# A nanobody against the thyroglobulin type-1 domain of IGFBP-5

Target, the thyroglobulin type-1 domain of human insulin-like growth factor-binding protein 5: QGPCRRHMEASLQELKASPRMVPRAVYLPNCDRKGFYKRKQCKPSRGRKRGICWCVDKYGMKLPGMEYVDGDFQC

Starting nanobody: EVQLVESGGGLVQPGGSLRLSCAASGFTFDIDDDIGWVRRAPGKGEELVAYLLPGYSFTWYADSVKGRFTISADISKNTAYLQMNSLRVEDTAVYYCARGDNGILGIDGFDYWGQGTLVTVSS

Backbone model:
């Protein structure tokens, strides 16, 4: 099982253990079908509907570069 | 053109049941998509009522509908569903189907929205 899928499953288990869920936005890792990290990862940002994104390798390690608003750049 | 089209709304008595459908066109639901049902009651804001991550067999329900509503999807039919049982007057709302794929769980993570289907629960 790939590292992103393990991260996702751990995050989902944590949400189930704390059944209160913020209805607006919660970050979850963005995984490909093989269970590795998709190149673009996004998290909710303060006061913005679009998230803040960054680029990672398939193991989830940040690549060089700054965070950006979703839709402004592609990894 | 990308569309989500809801159907199955209508008038029902309290205690009754309805099944809402959400057919996607212009794109195909993927097993790693987020799917949600959001409702808007008269004079109220949006409420996420049900959420599904098909690839993880993960569901979430708002406390107001837990035990009464069930979200599901049939990827081969490109359709999502909301089974609503034991309906109450306070479930009266326009119900929207929504889809996301950006790793943000919740209303702000959805990028495609349907036009809505009205559910009225009344004697």
């Amino acid at each position: 099982q790939g590292p992103c899928r393990r991260h996702m499953e751990a995050s989902l288990q944590e949400l189930k253990a704390s059944p209160r869920m913020v209805p607006r936005a919660v970050y979850l890792p963005n995984c490909d079908r093989k269970g590795f990290y998709k190149r673009k990862q996004c998290k909710p940002s303060r006061g913005r509907k679009r998230g803040i994104c960054w680029c990672v390798d398939k193991y989830g390690m940040k690549l060089p570069g700054m965070e950006y608003v979703d839709g402004d750049f592609q990894c | 053109e990308v569309q989500l089209v809801e159907s199955g709304g209508g008038l029902v008595q309290p205690g009754g049941s309805l099944r809402l459908s959400c057919a996607a066109s212009g794109f195909t639901f993927d097993i790693d998509d987020d799917i949600g049902w959001v409702r808007r009651a008269p004079g109220k804001g949006e409420e996420l009522v049900a959420y599904l991550l098909p690839g993880y067999s993960f569901t979430w329900y708002a406390d107001s509908v837990k035990g009464r509503f069930t979200i599901s999807a049939d990827i081969s039919k490109n359709t999502a569903y909301l089974q609503m049982n034991s309906l109450r007057v306070e479930d009266t709302a326009v119900y929207y189907c929504a889809r996301g794929d950006n790793g943000i769980l919740g209303i702000d993570g959805f990028d495609y929205w349907g036009q809505g289907t009205l559910v009225t629960v009344s004697s």

The site combined a nonpolar patch around target Met8, Leu12 and Leu28 with basic residues such as Arg24, Arg33 and Lys38. The nanobody's CDR2 lay against the Leu12 helix, its CDR1 aspartates paired with Arg33 and Lys38, and CDR3 ran along target residues 24–28, reaching Cys42. Numbering is sequential along each chain.

All structures and effects on binding were computed rather than measured. Each step mutated the running best, initially the starting nanobody.

## The CDR3 loop

Gly106→Asp in CDR3 was predicted to be neutral and was not kept. Where glycine had only grazed the target, aspartate formed a salt bridge with Arg24. Binder Gly103, however, lost its backbone hydrogen bond to target Leu28, possibly offsetting the gain.

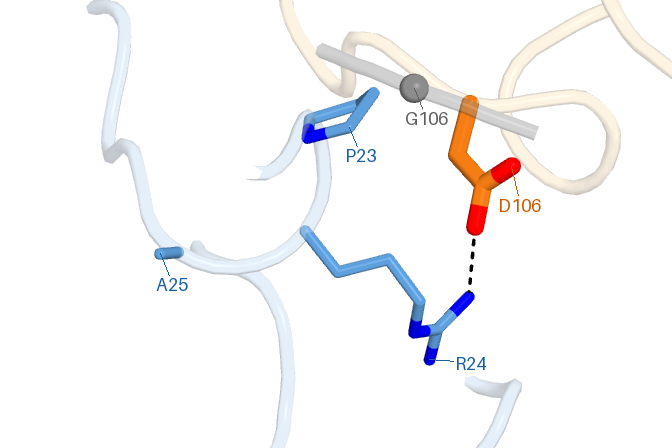
Gly106→Asp beside target Pro23, Arg24 and Ala25, with the old residue gray, the new orange and the target blue. Only one of the repeated predictions is pictured each time, with dashes for its possible hydrogen bonds; only those that persist from model to model count as bonds in the text.

Phe58→Val in CDR2, with Asn102→Ser in CDR3, was predicted to be severely damaging. Phenylalanine had rested on target Leu12 and Lys16, whereas asparagine had made little contact. Losing the ring was a plausible cause, but no reliable pose emerged to examine.

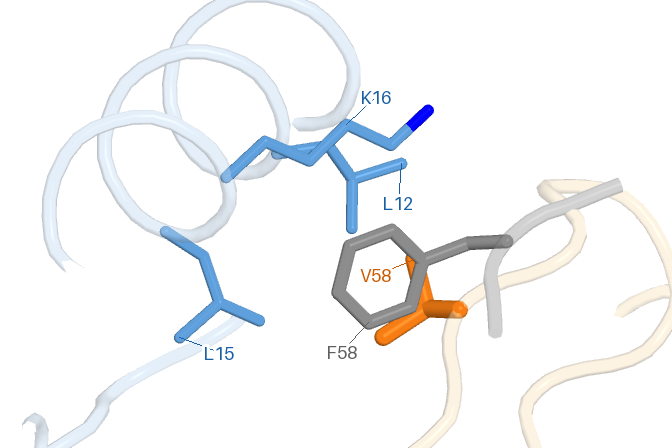
Phe58→Val with target Leu12, Leu15 and Lys16.

Asn102→Gln and Gly103→Pro together were predicted to stabilize the complex greatly, giving a new running best. In a shifted pose, the longer glutamine hydrogen-bonded to target Asn30 and lay against Cys42. Proline, which lacks a backbone NH, exchanged glycine's hydrogen bond for packing against target Met8, Leu28 and Asn30. It may also have stiffened the loop, though neither mutation could be credited alone.

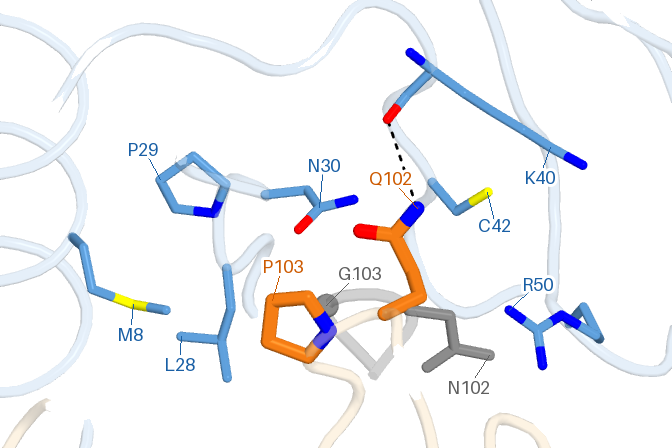
Asn102→Gln and Gly103→Pro with target Met8, Leu28, Asn30 and Cys42.

Leu105→Gly was predicted to be advantageous and was carried forward. Leucine's contacts with target Leu15 and Pro23 gave way to a main-chain hydrogen bond with Arg24, while binder Tyr51 and Trp60 reached target Pro23 and Val22, respectively. Removing the side chain may have let both the loop and CDR2 settle closer.

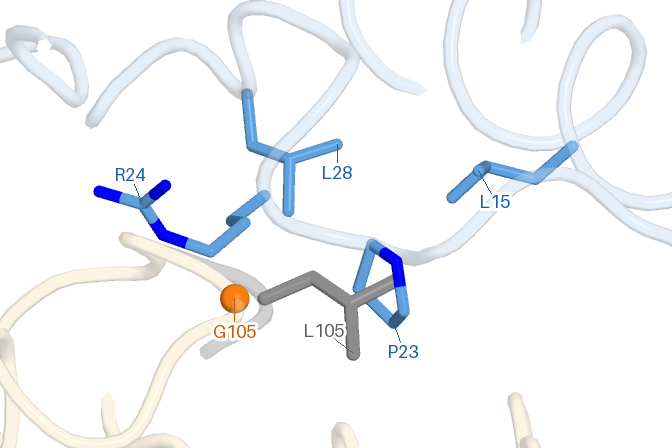
Leu105→Gly with target Leu15, Pro23, Arg24 and Leu28.

The next step, Pro103→Thr with Ile104→Gln, was predicted to destabilize the complex. Threonine hydrogen-bonded to target Asn30 but lacked proline's packing against Met8 and Leu28. Residue 104 left target Cys42 for a backbone hydrogen bond to Arg24, and the pose moved. The polar bonds apparently did not repay the lost nonpolar contact.

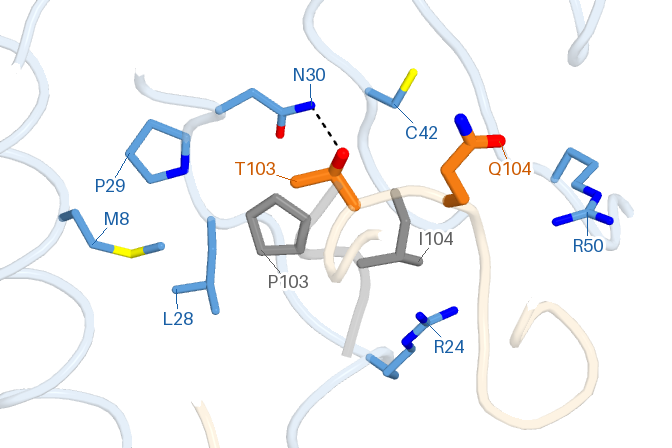
Pro103→Thr and Ile104→Gln with target Met8, Arg24, Leu28, Asn30 and Cys42.

## CDR3 and its neighbouring loops

Combining Asp32→Trp in CDR1 with Gly105→Val was predicted to be highly damaging. Tryptophan leaned on target Arg33 but could not replace aspartate's salt bridge to Lys38. Valine met target Leu15, Pro23 and Leu28 at the cost of the main-chain bond to Arg24, and binder Tyr51 lost target Pro23. Either mutation could have been responsible.

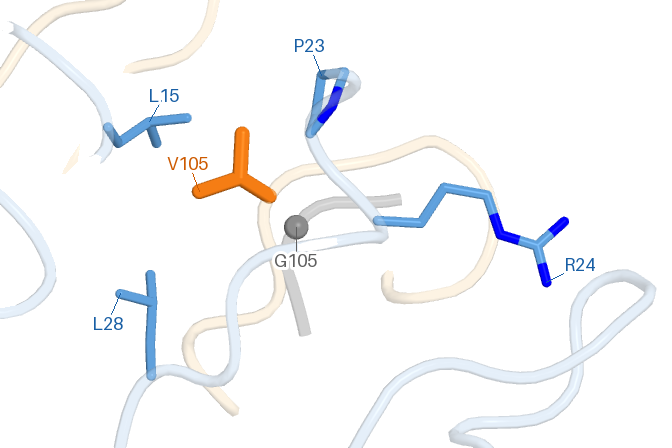
Gly105→Val with target Leu15, Pro23, Arg24 and Leu28.

On its own, Gln102→Ala was predicted to destabilize the complex. Glutamine had spanned target Asn30 and Cys42, whereas the methyl group scarcely reached Asn30, which binder Pro103 also ceased to cover. This suggested that reach mattered at position 102.

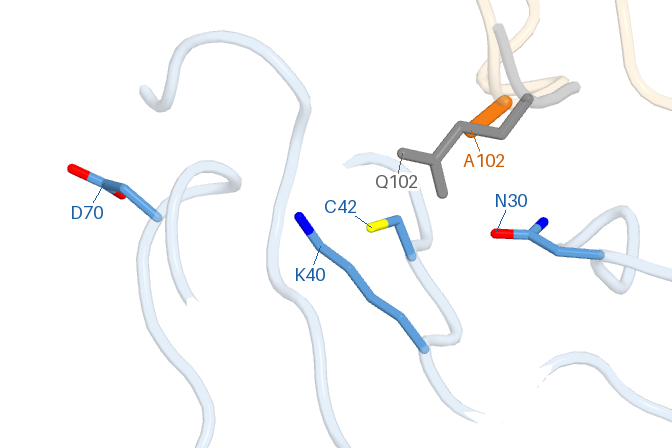
Gln102→Ala with target Asn30, Lys40, Cys42 and Asp70.

Ile31→Asn in CDR1, paired with Gly105→Tyr, was predicted to be damaging. Residue 31 hardly engaged the target in either form. Tyrosine packed against target Cys42, Arg50 and Gly51 and hydrogen-bonded to Asp70, but the pose shifted and the CDR1 salt bridges to Arg33 and Lys38 broke. The ring was perhaps accommodated at the expense of the wider interface.

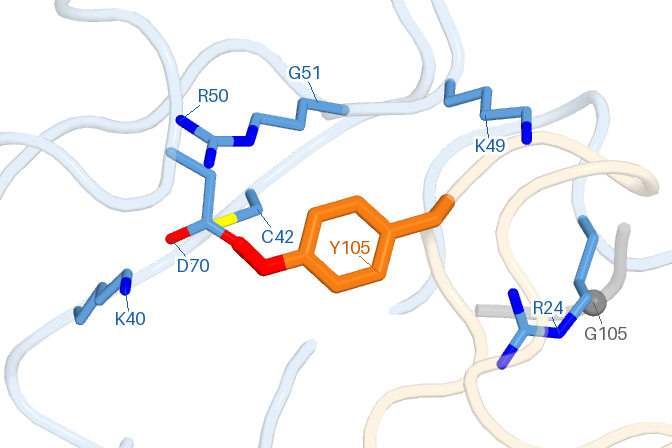
Gly105→Tyr with target Arg24, Cys42, Arg50 and Asp70, the old binder superimposed on the new pose.

Phe58→Glu with Gly105→Tyr was predicted to destabilize the complex severely. No dependable pose was obtained, so the new contacts were unknown. Glutamate would be expected to suit the nonpolar surface of target Leu12 and Leu15 poorly, even with Lys16 nearby.

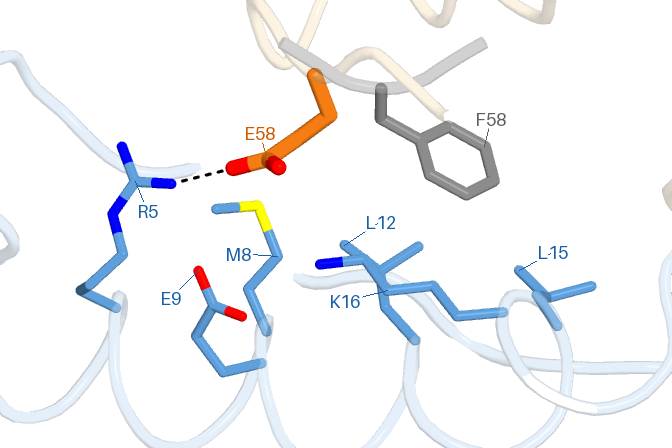
Phe58→Glu with target Glu9, Leu12, Leu15 and Lys16.

Ile31→Leu with Gly106→Asp was predicted to be slightly advantageous, and both entered the running best. Leucine made no lasting target contact. Aspartate lay against target Arg24 and Pro44, where glycine had only brushed Arg24. Binder Tyr51 and Trp60 gained packing, although Asp108 lost its salt bridge to target Arg24. Since Gly106→Asp had earlier been neutral, the small gain may have depended on Leu31 or the remodelled loop.

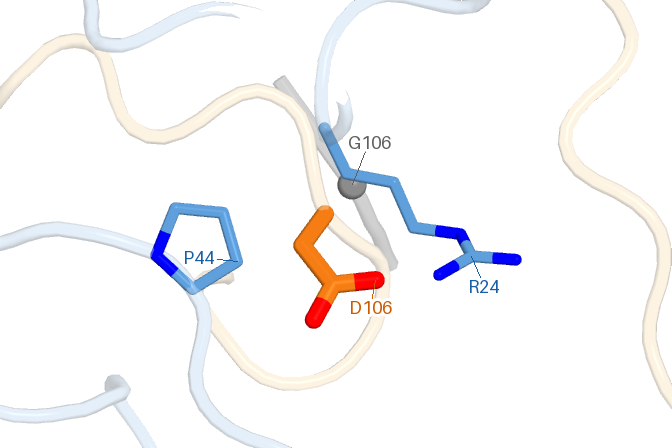
Gly106→Asp with target Arg24 and Pro44.

## The target helix and the surface around Asn30

Phe58→Leu alone was predicted to be strongly damaging. Leucine retained target Leu12 and Leu15 but no longer reached Lys16. Binder Tyr51 and Leu53 also lost packing, and binder Asp32 lost its bridge to target Lys38. Hydrophobicity was apparently insufficient without the ring's breadth, consistent with the valine and glutamate variants.

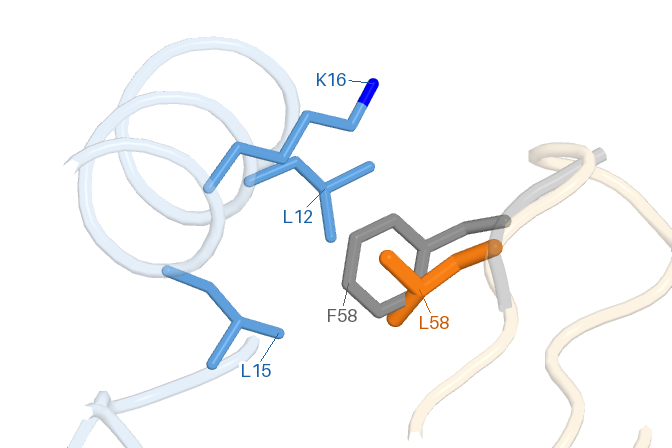
Phe58→Leu with target Leu12, Leu15 and Lys16.

Asp30→Ser with Gln102→Met was predicted to be tolerated without benefit, leaving the running best unchanged. Serine replaced the salt bridge to target Arg33 with a hydrogen bond. Methionine gave up the hydrogen bond to target Asn30 but still covered Asn30 and Cys42, adding Lys40. Packing may therefore have mattered more than the amide.

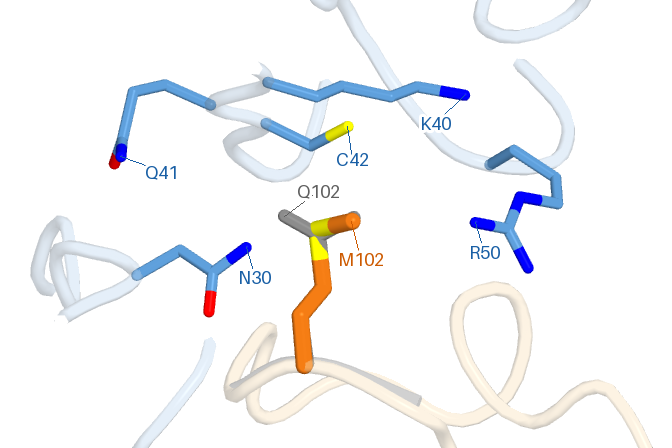
Gln102→Met with target Asn30, Lys40 and Cys42.

A slight destabilization was predicted for Tyr56→Trp in CDR2 with Gln102→Thr. Tryptophan kept target Arg5, Met8 and Leu12 and added Cys31, while threonine preserved the packing at 102 without the hydrogen bond. Binder Tyr51, Leu53 and Trp60 lost contacts with target leucines, which may have outweighed the addition.

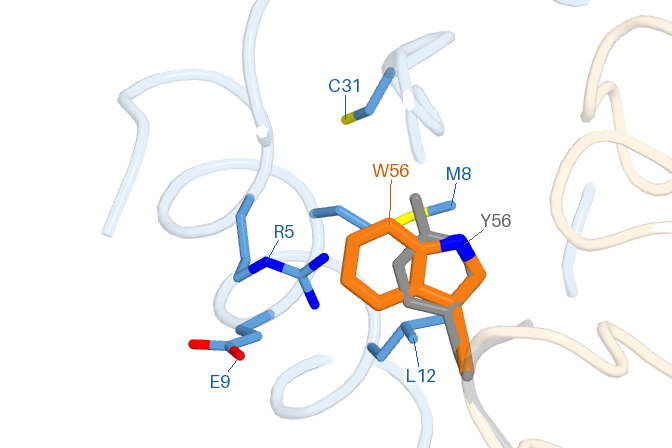
Tyr56→Trp with target Arg5, Met8, Leu12 and Cys31.

Together, Gln102→Glu and Pro103→Gly were predicted to destabilize the complex greatly. Glutamate traded target Asn30 for salt bridges with Lys40 and Arg50, while glycine left Met8 and only skimmed Leu28 and Asn30. The charge pairs seemingly could not make up for the lost contacts and a more flexible loop.

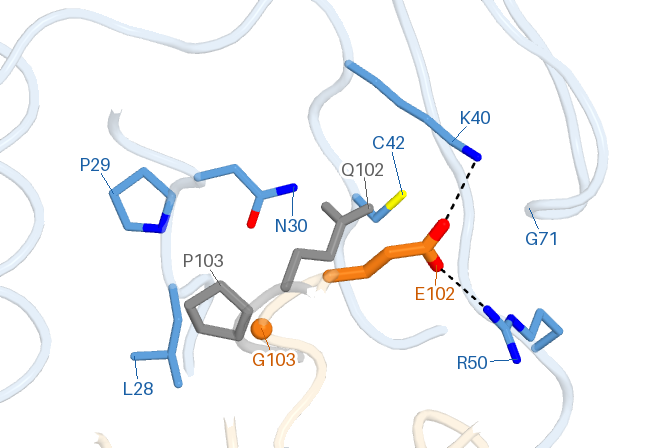
Gln102→Glu and Pro103→Gly with target Leu28, Asn30, Lys40 and Arg50.

In CDR2, Leu53→Trp with Gly55→Gln was predicted to be very damaging. Residue 53 moved from target Leu12 to Met8 and Leu28, while glutamine, like glycine, made only glancing contact. Binder Tyr51 lost target Pro23 and Leu28, and Phe58 lost target Lys16, suggesting that the added bulk disturbed neighbouring packing.

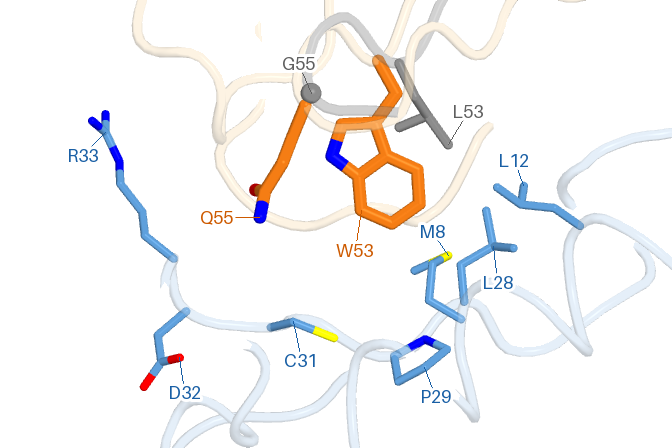
Leu53→Trp and Gly55→Gln with target Met8, Leu12, Leu28 and Arg33.

## The assembled interface

The best design overall carried Ile31→Leu, Asn102→Gln, Gly103→Pro, Leu105→Gly and Gly106→Asp. Its complex was confidently modelled and predicted to be far more stable than the starting one.

Final nanobody: EVQLVESGGGLVQPGGSLRLSCAASGFTFDLDDDIGWVRRAPGKGEELVAYLLPGYSFTWYADSVKGRFTISADISKNTAYLQMNSLRVEDTAVYYCARGDQPIGDIDGFDYWGQGTLVTVSS

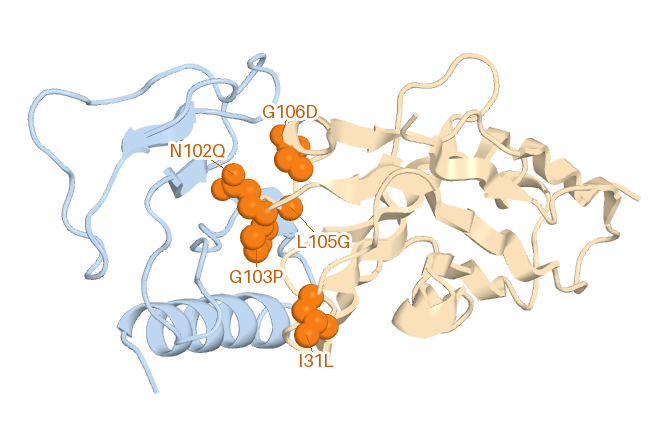
The whole final complex, with the target pale blue, the binder pale orange and the mutated side chains as orange spheres.

The predictions favored a nonpolar CDR2 face, built from Tyr51, Leu53, Tyr56, Phe58 and Trp60, over the target's Leu12 helix, Pro23 and Leu28. Phenylalanine at 58 had the clearest support, since even leucine could not replace it. In CDR3, they favored a long, uncharged side chain at 102 against target Asn30 and Cys42, proline at 103 beside isoleucine at 104, and glycine at 105 bonded to the backbone of target Arg24. Around this core, binder aspartates 30, 32 and 111 paired with target Arg33, Lys38 and Arg50, although the charge at 30 appeared dispensable.

The predictions disfavored truncating residue 102 and adding a bulky side chain at 105. On the less direct evidence of paired mutations, they also disfavored polar replacements at 103 and 104 and extra bulk at 32, 53 and 55. New salt bridges or hydrogen bonds generally brought no predicted benefit when the central packing was lost.